# Shaping a nanobody against the S1 domain of initiation factor 2α

The target is the S1 motif domain of translation initiation factor 2 subunit alpha from Aeropyrum pernix. Every structure and binding outcome here is a computed prediction, and none comes from an assay.

Target: GEIVVGTVQEVHDYGAYLILDEYGGVRAFLPWSEIASRAVRNIHAVLKPRQKVVVKVIRVYKKRGQVDVSLK

Starting nanobody: QVQLVESGGGLVQAGGSLRLSCAASGRTSSILGMGWFRQAQGKEREFVATIDWDDGNTYYTNSVKGRFTISRDDATNTVYLQMNSLKPEDTAIYYCAAGRNLYPSLVTNRKIYHYWGQGTQVTVSS

Predicted complex (target, then binder):
Amino acid sequence: GEIVVGTVQEVHDYGAYLILDEYGGVRAFLPWSEIASRAVRNIHAVLKPRQKVVVKVIRVYKKRGQVDVSLK
Amino acid sequence: QVQLVESGGGLVQAGGSLRLSCAASGRTSSILGMGWFRQAQGKEREFVATIDWDDGNTYYTNSVKGRFTISRDDATNTVYLQMNSLKPEDTAIYYCAAGRNLYPSLVTNRKIYHYWGQGTQVTVSS
Repeated sequence: GEIVVGTVQEVHDYGAYLILDEYGGVRAFLPWSEIASRAVRNIHAVLKPRQKVVVKVIRVYKKRGQVDVSLK
Repeated sequence: QVQLVESGGGLVQAGGSLRLSCAASGRTSSILGMGWFRQAQGKEREFVATIDWDDGNTYYTNSVKGRFTISRDDATNTVYLQMNSLKPEDTAIYYCAAGRNLYPSLVTNRKIYHYWGQGTQVTVSS
């Protein structure tokens, strides 16, 4: 559960791709289900490309150097 | 950019076996998972199997469990689909796919797969 700042790169119906500011560009994925405790019907209304968001790391892909993150 | 090249398709009798291969090239460091989808005539492209490139976990659609085995060769960035006990229902174009994430609840969603091969035909005769 580390808390970090990420910058939104791409927003899709199923989630968003971020770059984590603190680690020299570590790639991160934010699944749709991790944006709120309630269902979000339109992820594009709550996330925009280039937006900075505070996220929690929930899974680390050690071999690929990538993470999954959460807004919850 | 990633290029995916499939091979190994063909015509086989029911009960037979085929092994599909898919080699990935280019900027493969962004890939977290690779796998296979298939599309039968007149149907939508459906998930078959995928393998997580980090931990090696495998995921299969129910209709192929116990008959198909997905595996990978890290040295060559190649995934294989060993298809045993083939049935006429397995007839389809098989597409290799690679994705930039592999979140478990999304593994069957074709939208997370950003790279696709051109497909290889598998035909199972009765």

Numbering runs sequentially along each chain, without an antibody scheme.

The starting binder uses all three CDR loops. CDR1 and CDR2 meet the target's Y61–R64 stretch, with binder D52 and D55 forming salt bridges to target R59. CDR3 covers the target's aromatic Y14, Y17 and F29 and reaches its acidic E10, D13 and E34. Each mutant is built on the running best and compared with it.

## 1. D52M

D52M is predicted to be severely damaging and is dropped. The CDR2 aspartate pairs with target R59, whereas the mutant has no reliable placement. Methionine is longer and uncharged and may fit poorly here, but this swap cannot separate added bulk from lost charge.

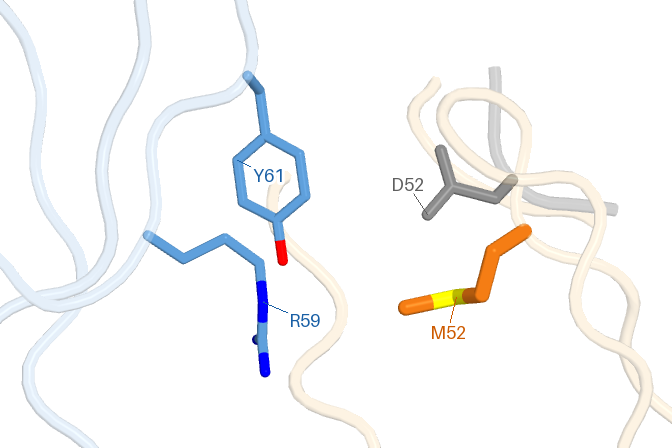
D52M beside target R59 and Y61, with the old side chain gray, the new one orange and target residues blue. Each close-up shows one of several predicted models, with close polar atoms joined by dashes; a bond that most other predictions lack is treated as absent in the text.

## 2. S30G

S30G scores level with the running best and is not kept. In CDR1, serine grazes target R27 and Q66, and glycine grazes R64 and Q66. The hydroxyl apparently contributes little.

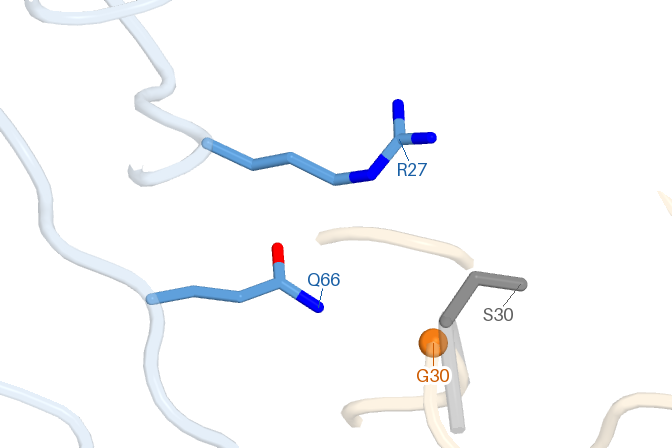
S30G near target R27 and Q66.

## 3. H114D

H114D brings a predicted gain and becomes the running best. The CDR3 histidine hydrogen-bonds to target Y14 and rests against Y17, while aspartate makes no lasting contact. Binder K111 also loses its backbone hydrogen bond to Y14. These losses leave the gain unexplained.

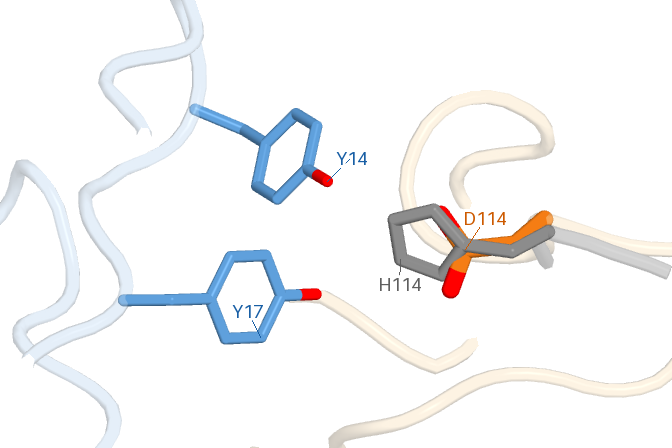
H114D near target Y14 and Y17.

## 4. K111E

K111E is predicted to be tolerated, without benefit, so the running best stands. Reversing this CDR3 charge removes a salt bridge to target D13 but preserves packing against Y14. The bridge seems dispensable, as exposed ion pairs often are.

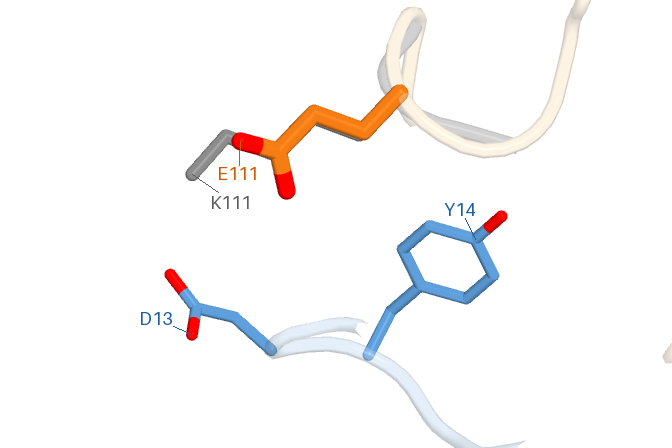
K111E beside target D13 and Y14.

## 5. L32M/N57S/L102F/K111E

This mutant scores above the running best, and all four swaps carry forward. In CDR1, flexible M32 keeps leucine's packing on target Y61 and R64 and also reaches Q66. Binder F102 makes a backbone hydrogen bond to target Y61, which leucine only brushes. Binder position 57 stays out of contact, and E111 again gives up the D13 bridge. A closer fit around Y61 may help, though no single swap can be credited.

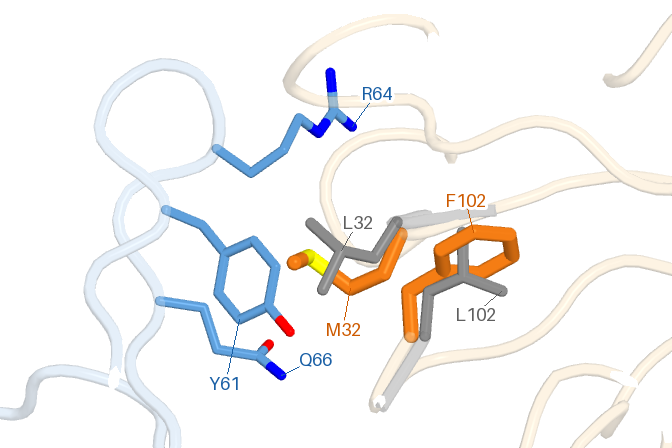
L32M and L102F with target Y61, R64 and Q66.

## 6. D54L/R100S/P104N/I112W

These swaps give a large predicted loss and are discarded. In the running best, binder D54 hydrogen-bonds to the backbone of target K63 and R64, which a leucine side chain cannot do. Binder R100 pairs with target E10, probably beyond serine's reach. Binder P104 and I112 lie against target R59 and Y14, respectively. With the mutant's position uncertain, any of the four could be responsible.

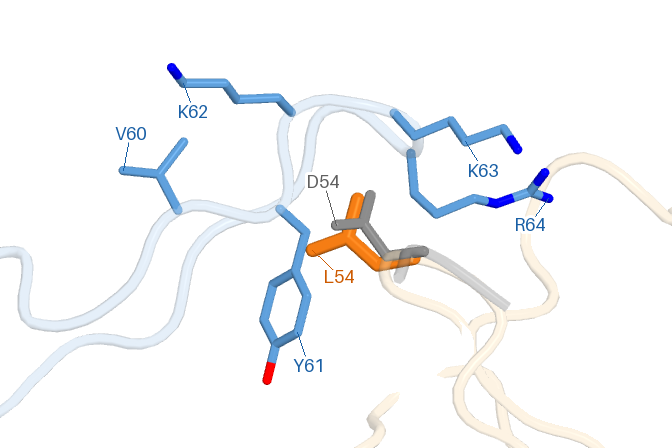
D54L overlaid on the earlier pose, beside target V60 through R64.

## 7. D54N/F102Y/Y103L/E111Q

This combination scores far below the running best and yields no dependable complex. Binder Y103 normally packs against target F29, P31 and D68 and hydrogen-bonds to E34, using a ring and hydroxyl that leucine lacks. D54N also removes a charge beside target K63 and R64. Both are plausible causes, although F102Y and E111Q are not cleared.

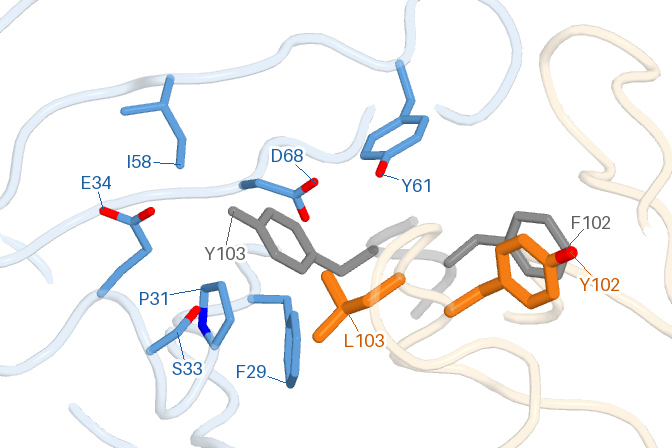
Y103L and F102Y overlaid on the earlier pose, near target F29, P31, E34 and Y61.

## 8. S29Q/Y103R

S29Q/Y103R is predicted to diminish binding sharply, leaving no convincing docked arrangement. Binder S29 holds target R27 and R64 through its backbone, which glutamine could in principle also do. Suspicion therefore leans toward Y103R: arginine might suit the target's acids, but is a poor substitute for a ring against F29 and P31.

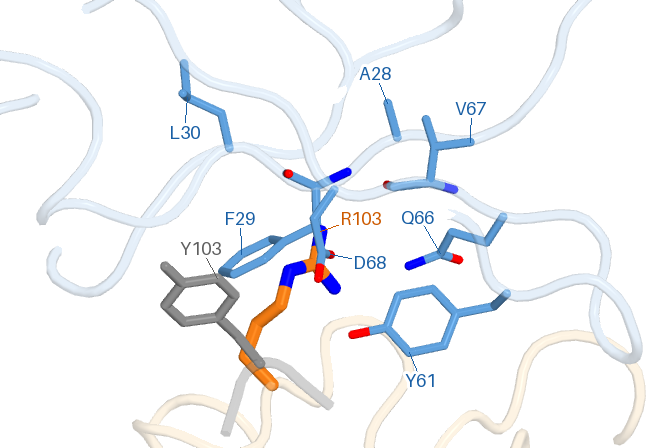
Y103R overlaid on the earlier pose, near target F29, Y61 and D68.

## 9. M32L/S105K/T108S/D114H

A large predicted loss rules this mutant out, and its binding mode is unresolved. It undoes two accepted swaps, including the methionine against target Y61, R64 and Q66. Binder S105 and T108 have no stable target contacts to lose. Restoring H114 may contribute, but the contacts do not explain so steep a fall.

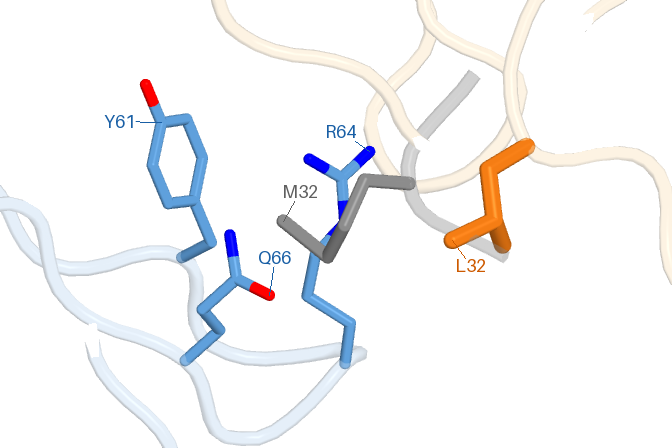
M32L with target Y61, R64 and Q66.

## 10. D52G/P104H

D52G/P104H is predicted to boost binding and becomes the running best. Both binder positions let go of target R59, surrendering a salt bridge and a packing contact. Elsewhere, binder D54 gains a backbone hydrogen bond to target K63 and binder L106 regains Y14, while some contacts with target R64 disappear.

The D52 bridge is therefore not essential in this setting. Glycine may let CDR2 settle where methionine crowds it, but P104H could equally supply the gain.

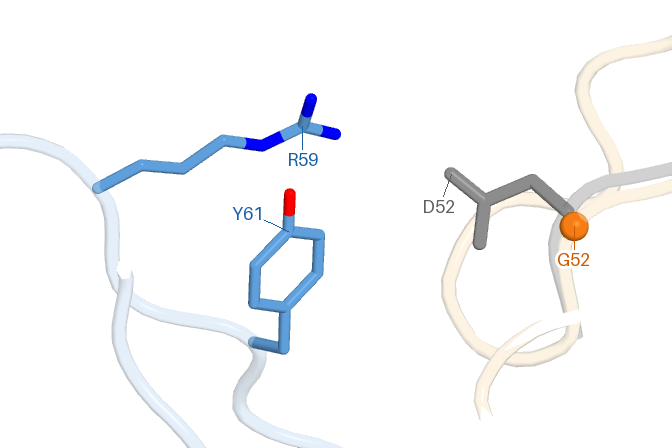
D52G near target R59 and Y61.

## 11. N101L/L106Y

This CDR3 pair scores well below the running best. Binder L101 packs on target Y14, Y17 and F29 but lacks asparagine's hydrogen bond to Y17. Binder Y106 keeps leucine's packing and adds a hydrogen bond to the backbone of target Y14. The extra contacts do not pay off, perhaps because the Y17 bond matters more or tyrosine is too bulky.

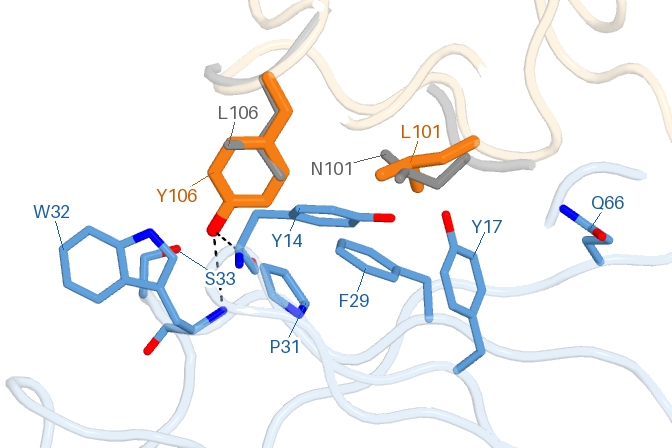
N101L and L106Y against target Y14, Y17 and F29.

## 12. N101S/D114H

N101S/D114H is predicted to be highly damaging, with no trustworthy pose. Serine may be too short to reproduce binder N101's hold on target Y17 and F29. However, the returning H114 also scores below aspartate in mutant 3, so the blame cannot be assigned.

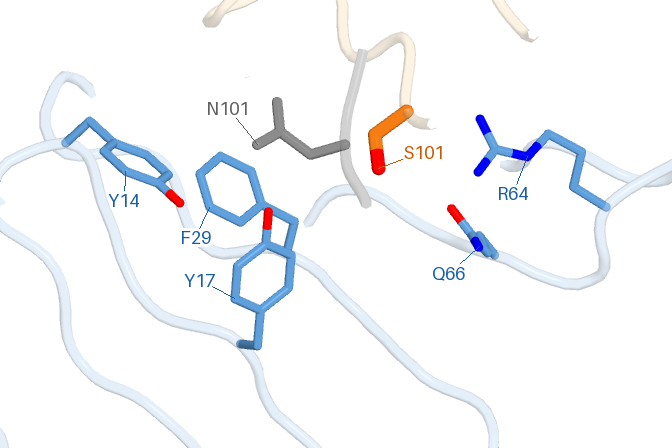
N101S near target Y14, Y17 and F29.

## 13. S29P/W53F/D54N/Y103T

The result is a heavy predicted loss and an uncertain placement. Proline constrains the binder backbone that meets target R27, and phenylalanine offers target R64 less surface than tryptophan. D54N removes the charge by target K63, while Y103T removes the ring against target F29 and P31. Several footholds change at once.

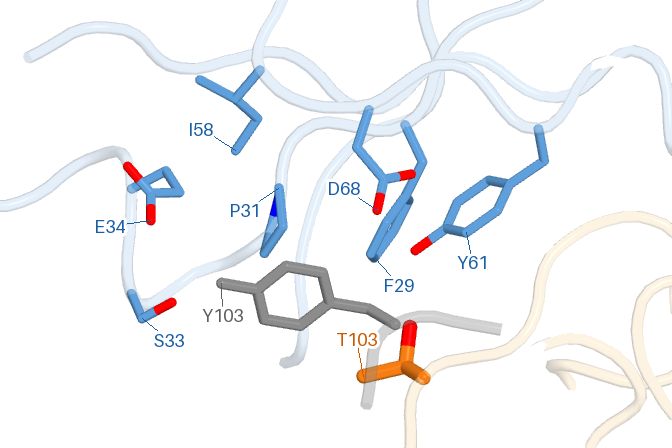
Y103T near target F29, P31 and E34.

## 14. N101Q/I112L

N101Q/I112L scores far below the running best and cannot be docked with confidence. Both swaps look mild, but glutamine's extra carbon could misalign the hydrogen bond to target Y17. Leucine's different branching could also disturb packing on target Y14.

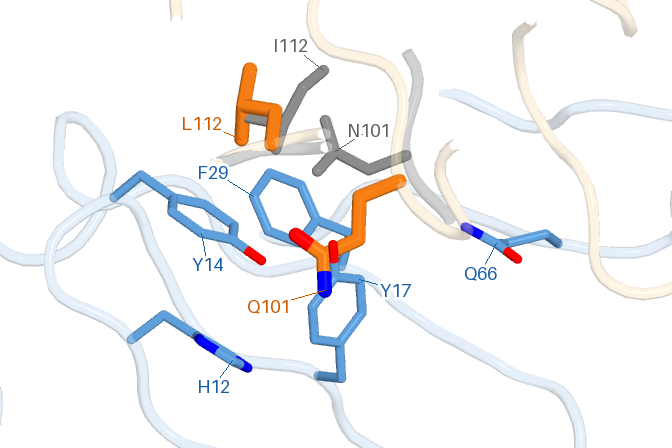
N101Q and I112L overlaid on the earlier pose, near target Y14, Y17 and F29.

## 15. T28H/I31V/N101R/E111P

These swaps are predicted to diminish binding greatly, and no clear pose emerges. Binder T28 only skims target R64, and I31 binds it through the backbone. The CDR3 changes look riskier: arginine puts a long, charged chain in N101's place against target Y17 and F29, and proline may bend the loop beside target Y14.

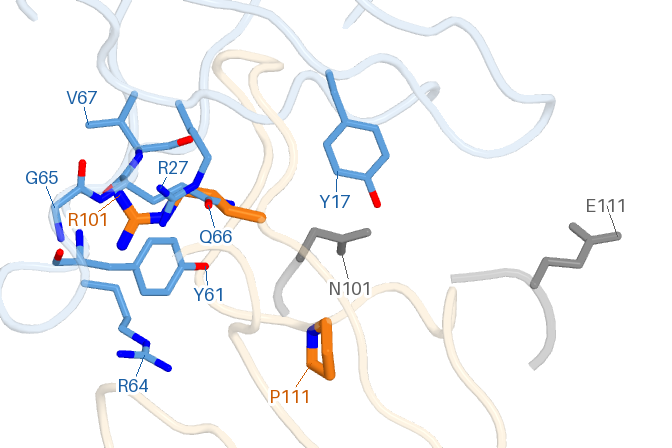
N101R and E111P overlaid on the earlier pose, with target Y17, R27 and Q66.

## 16. R100L/I112V

R100L/I112V brings a large predicted loss, without a reliable model of the complex. Binder R100 pairs with target E10, lies against Y17 and makes a backbone hydrogen bond to Q66. Leucine cannot form that ion pair, which seems a bigger change than valine's trimming of the side chain on target Y14.

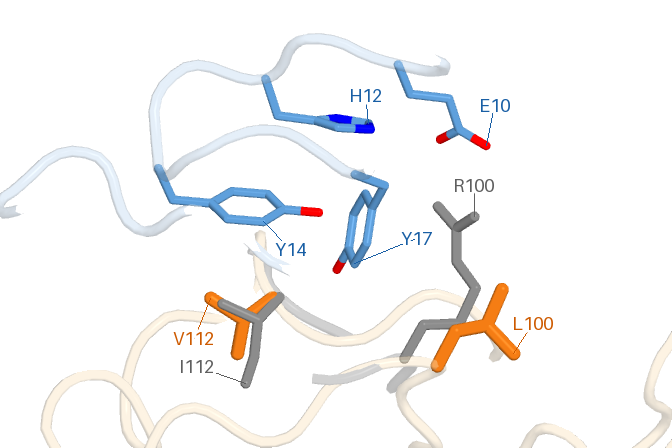
R100L and I112V overlaid on the earlier pose, near target E10, H12, Y14 and Y17.

## 17. S29D/D114S

S29D/D114S leaves predicted binding about unchanged and is not adopted. Binder D29 keeps the backbone hydrogen bond to target R27 and adds a salt bridge to it. Binder S114 stays clear of the target, and N101 loses its packing on target Y17. The new bridge may be worth little, or its benefit may be offset.

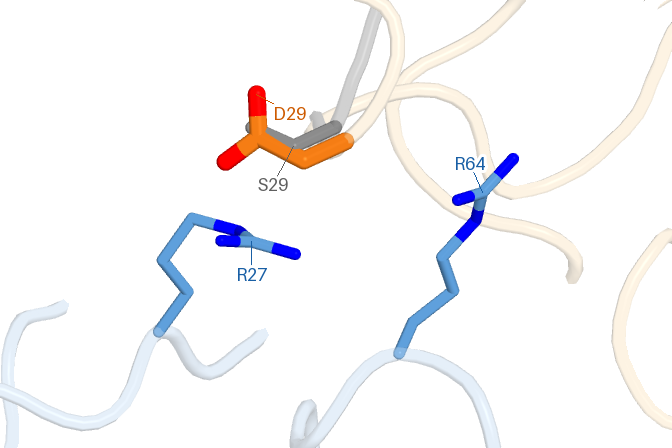
S29D with target R27 and R64.

## 18. E111K/I112V

E111K/I112V is predicted to be tolerated, and the running best stands. Binder V112 still packs on target Y14, while K111 only grazes it. Valine's acceptability here points to R100L as the likelier cause of mutant 16's loss.

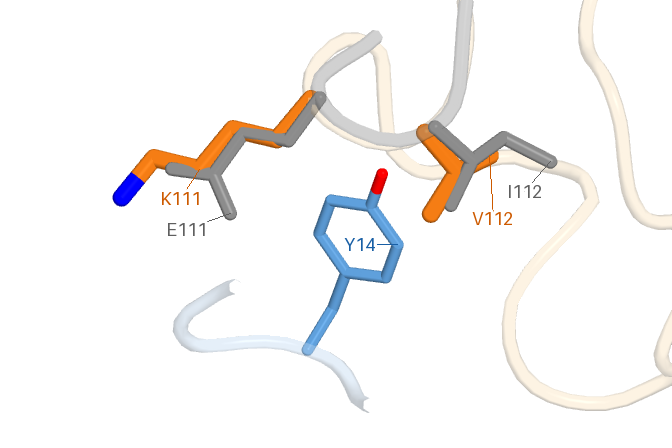
E111K and I112V beside target Y14.

## What this target wants

The overall best is mutant 10, which carries L32M/D52G/N57S/L102F/P104H/K111E/H114D. It scores far above the start, and its interface is modelled with confidence.

Final nanobody: QVQLVESGGGLVQAGGSLRLSCAASGRTSSIMGMGWFRQAQGKEREFVATIGWDDGSTYYTNSVKGRFTISRDDATNTVYLQMNSLKPEDTAIYYCAAGRNFYHSLVTNREIYDYWGQGTQVTVSS

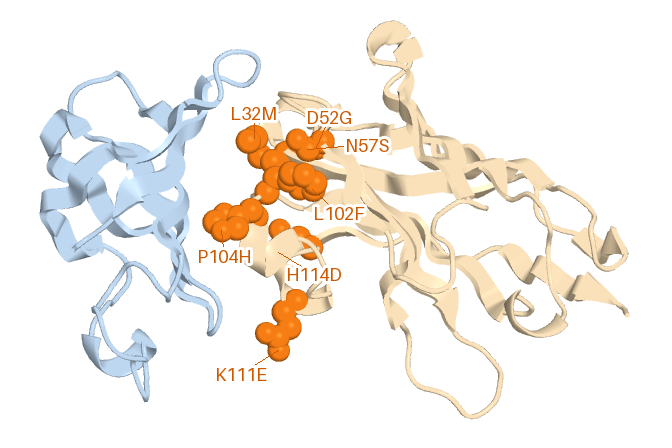
The final complex, with the target pale blue, the binder pale orange and side chains that differ from the start as orange spheres.

The predictions favor a CDR3 that combines packing with well-placed polar groups: R100 for target E10, N101 for Y17, and Y103 for F29, P31 and E34. Compact hydrophobic residues suit binder positions 106 and 112 against target Y14. In the other loops, the favored design places M32 and W53 against target R64, D54 at the K62–K63 backbone, and D55 opposite R59.

Avoid replacing binder D54, R100, N101 or Y103. Every mutant that does so shows a large predicted loss, although each carries other swaps too. Methionine at binder position 52 and histidine at 114 are also disfavored, while positions 30 and 111 allow some variation. Extra salt bridges are no sure route to a predicted gain, since the best design gives up two.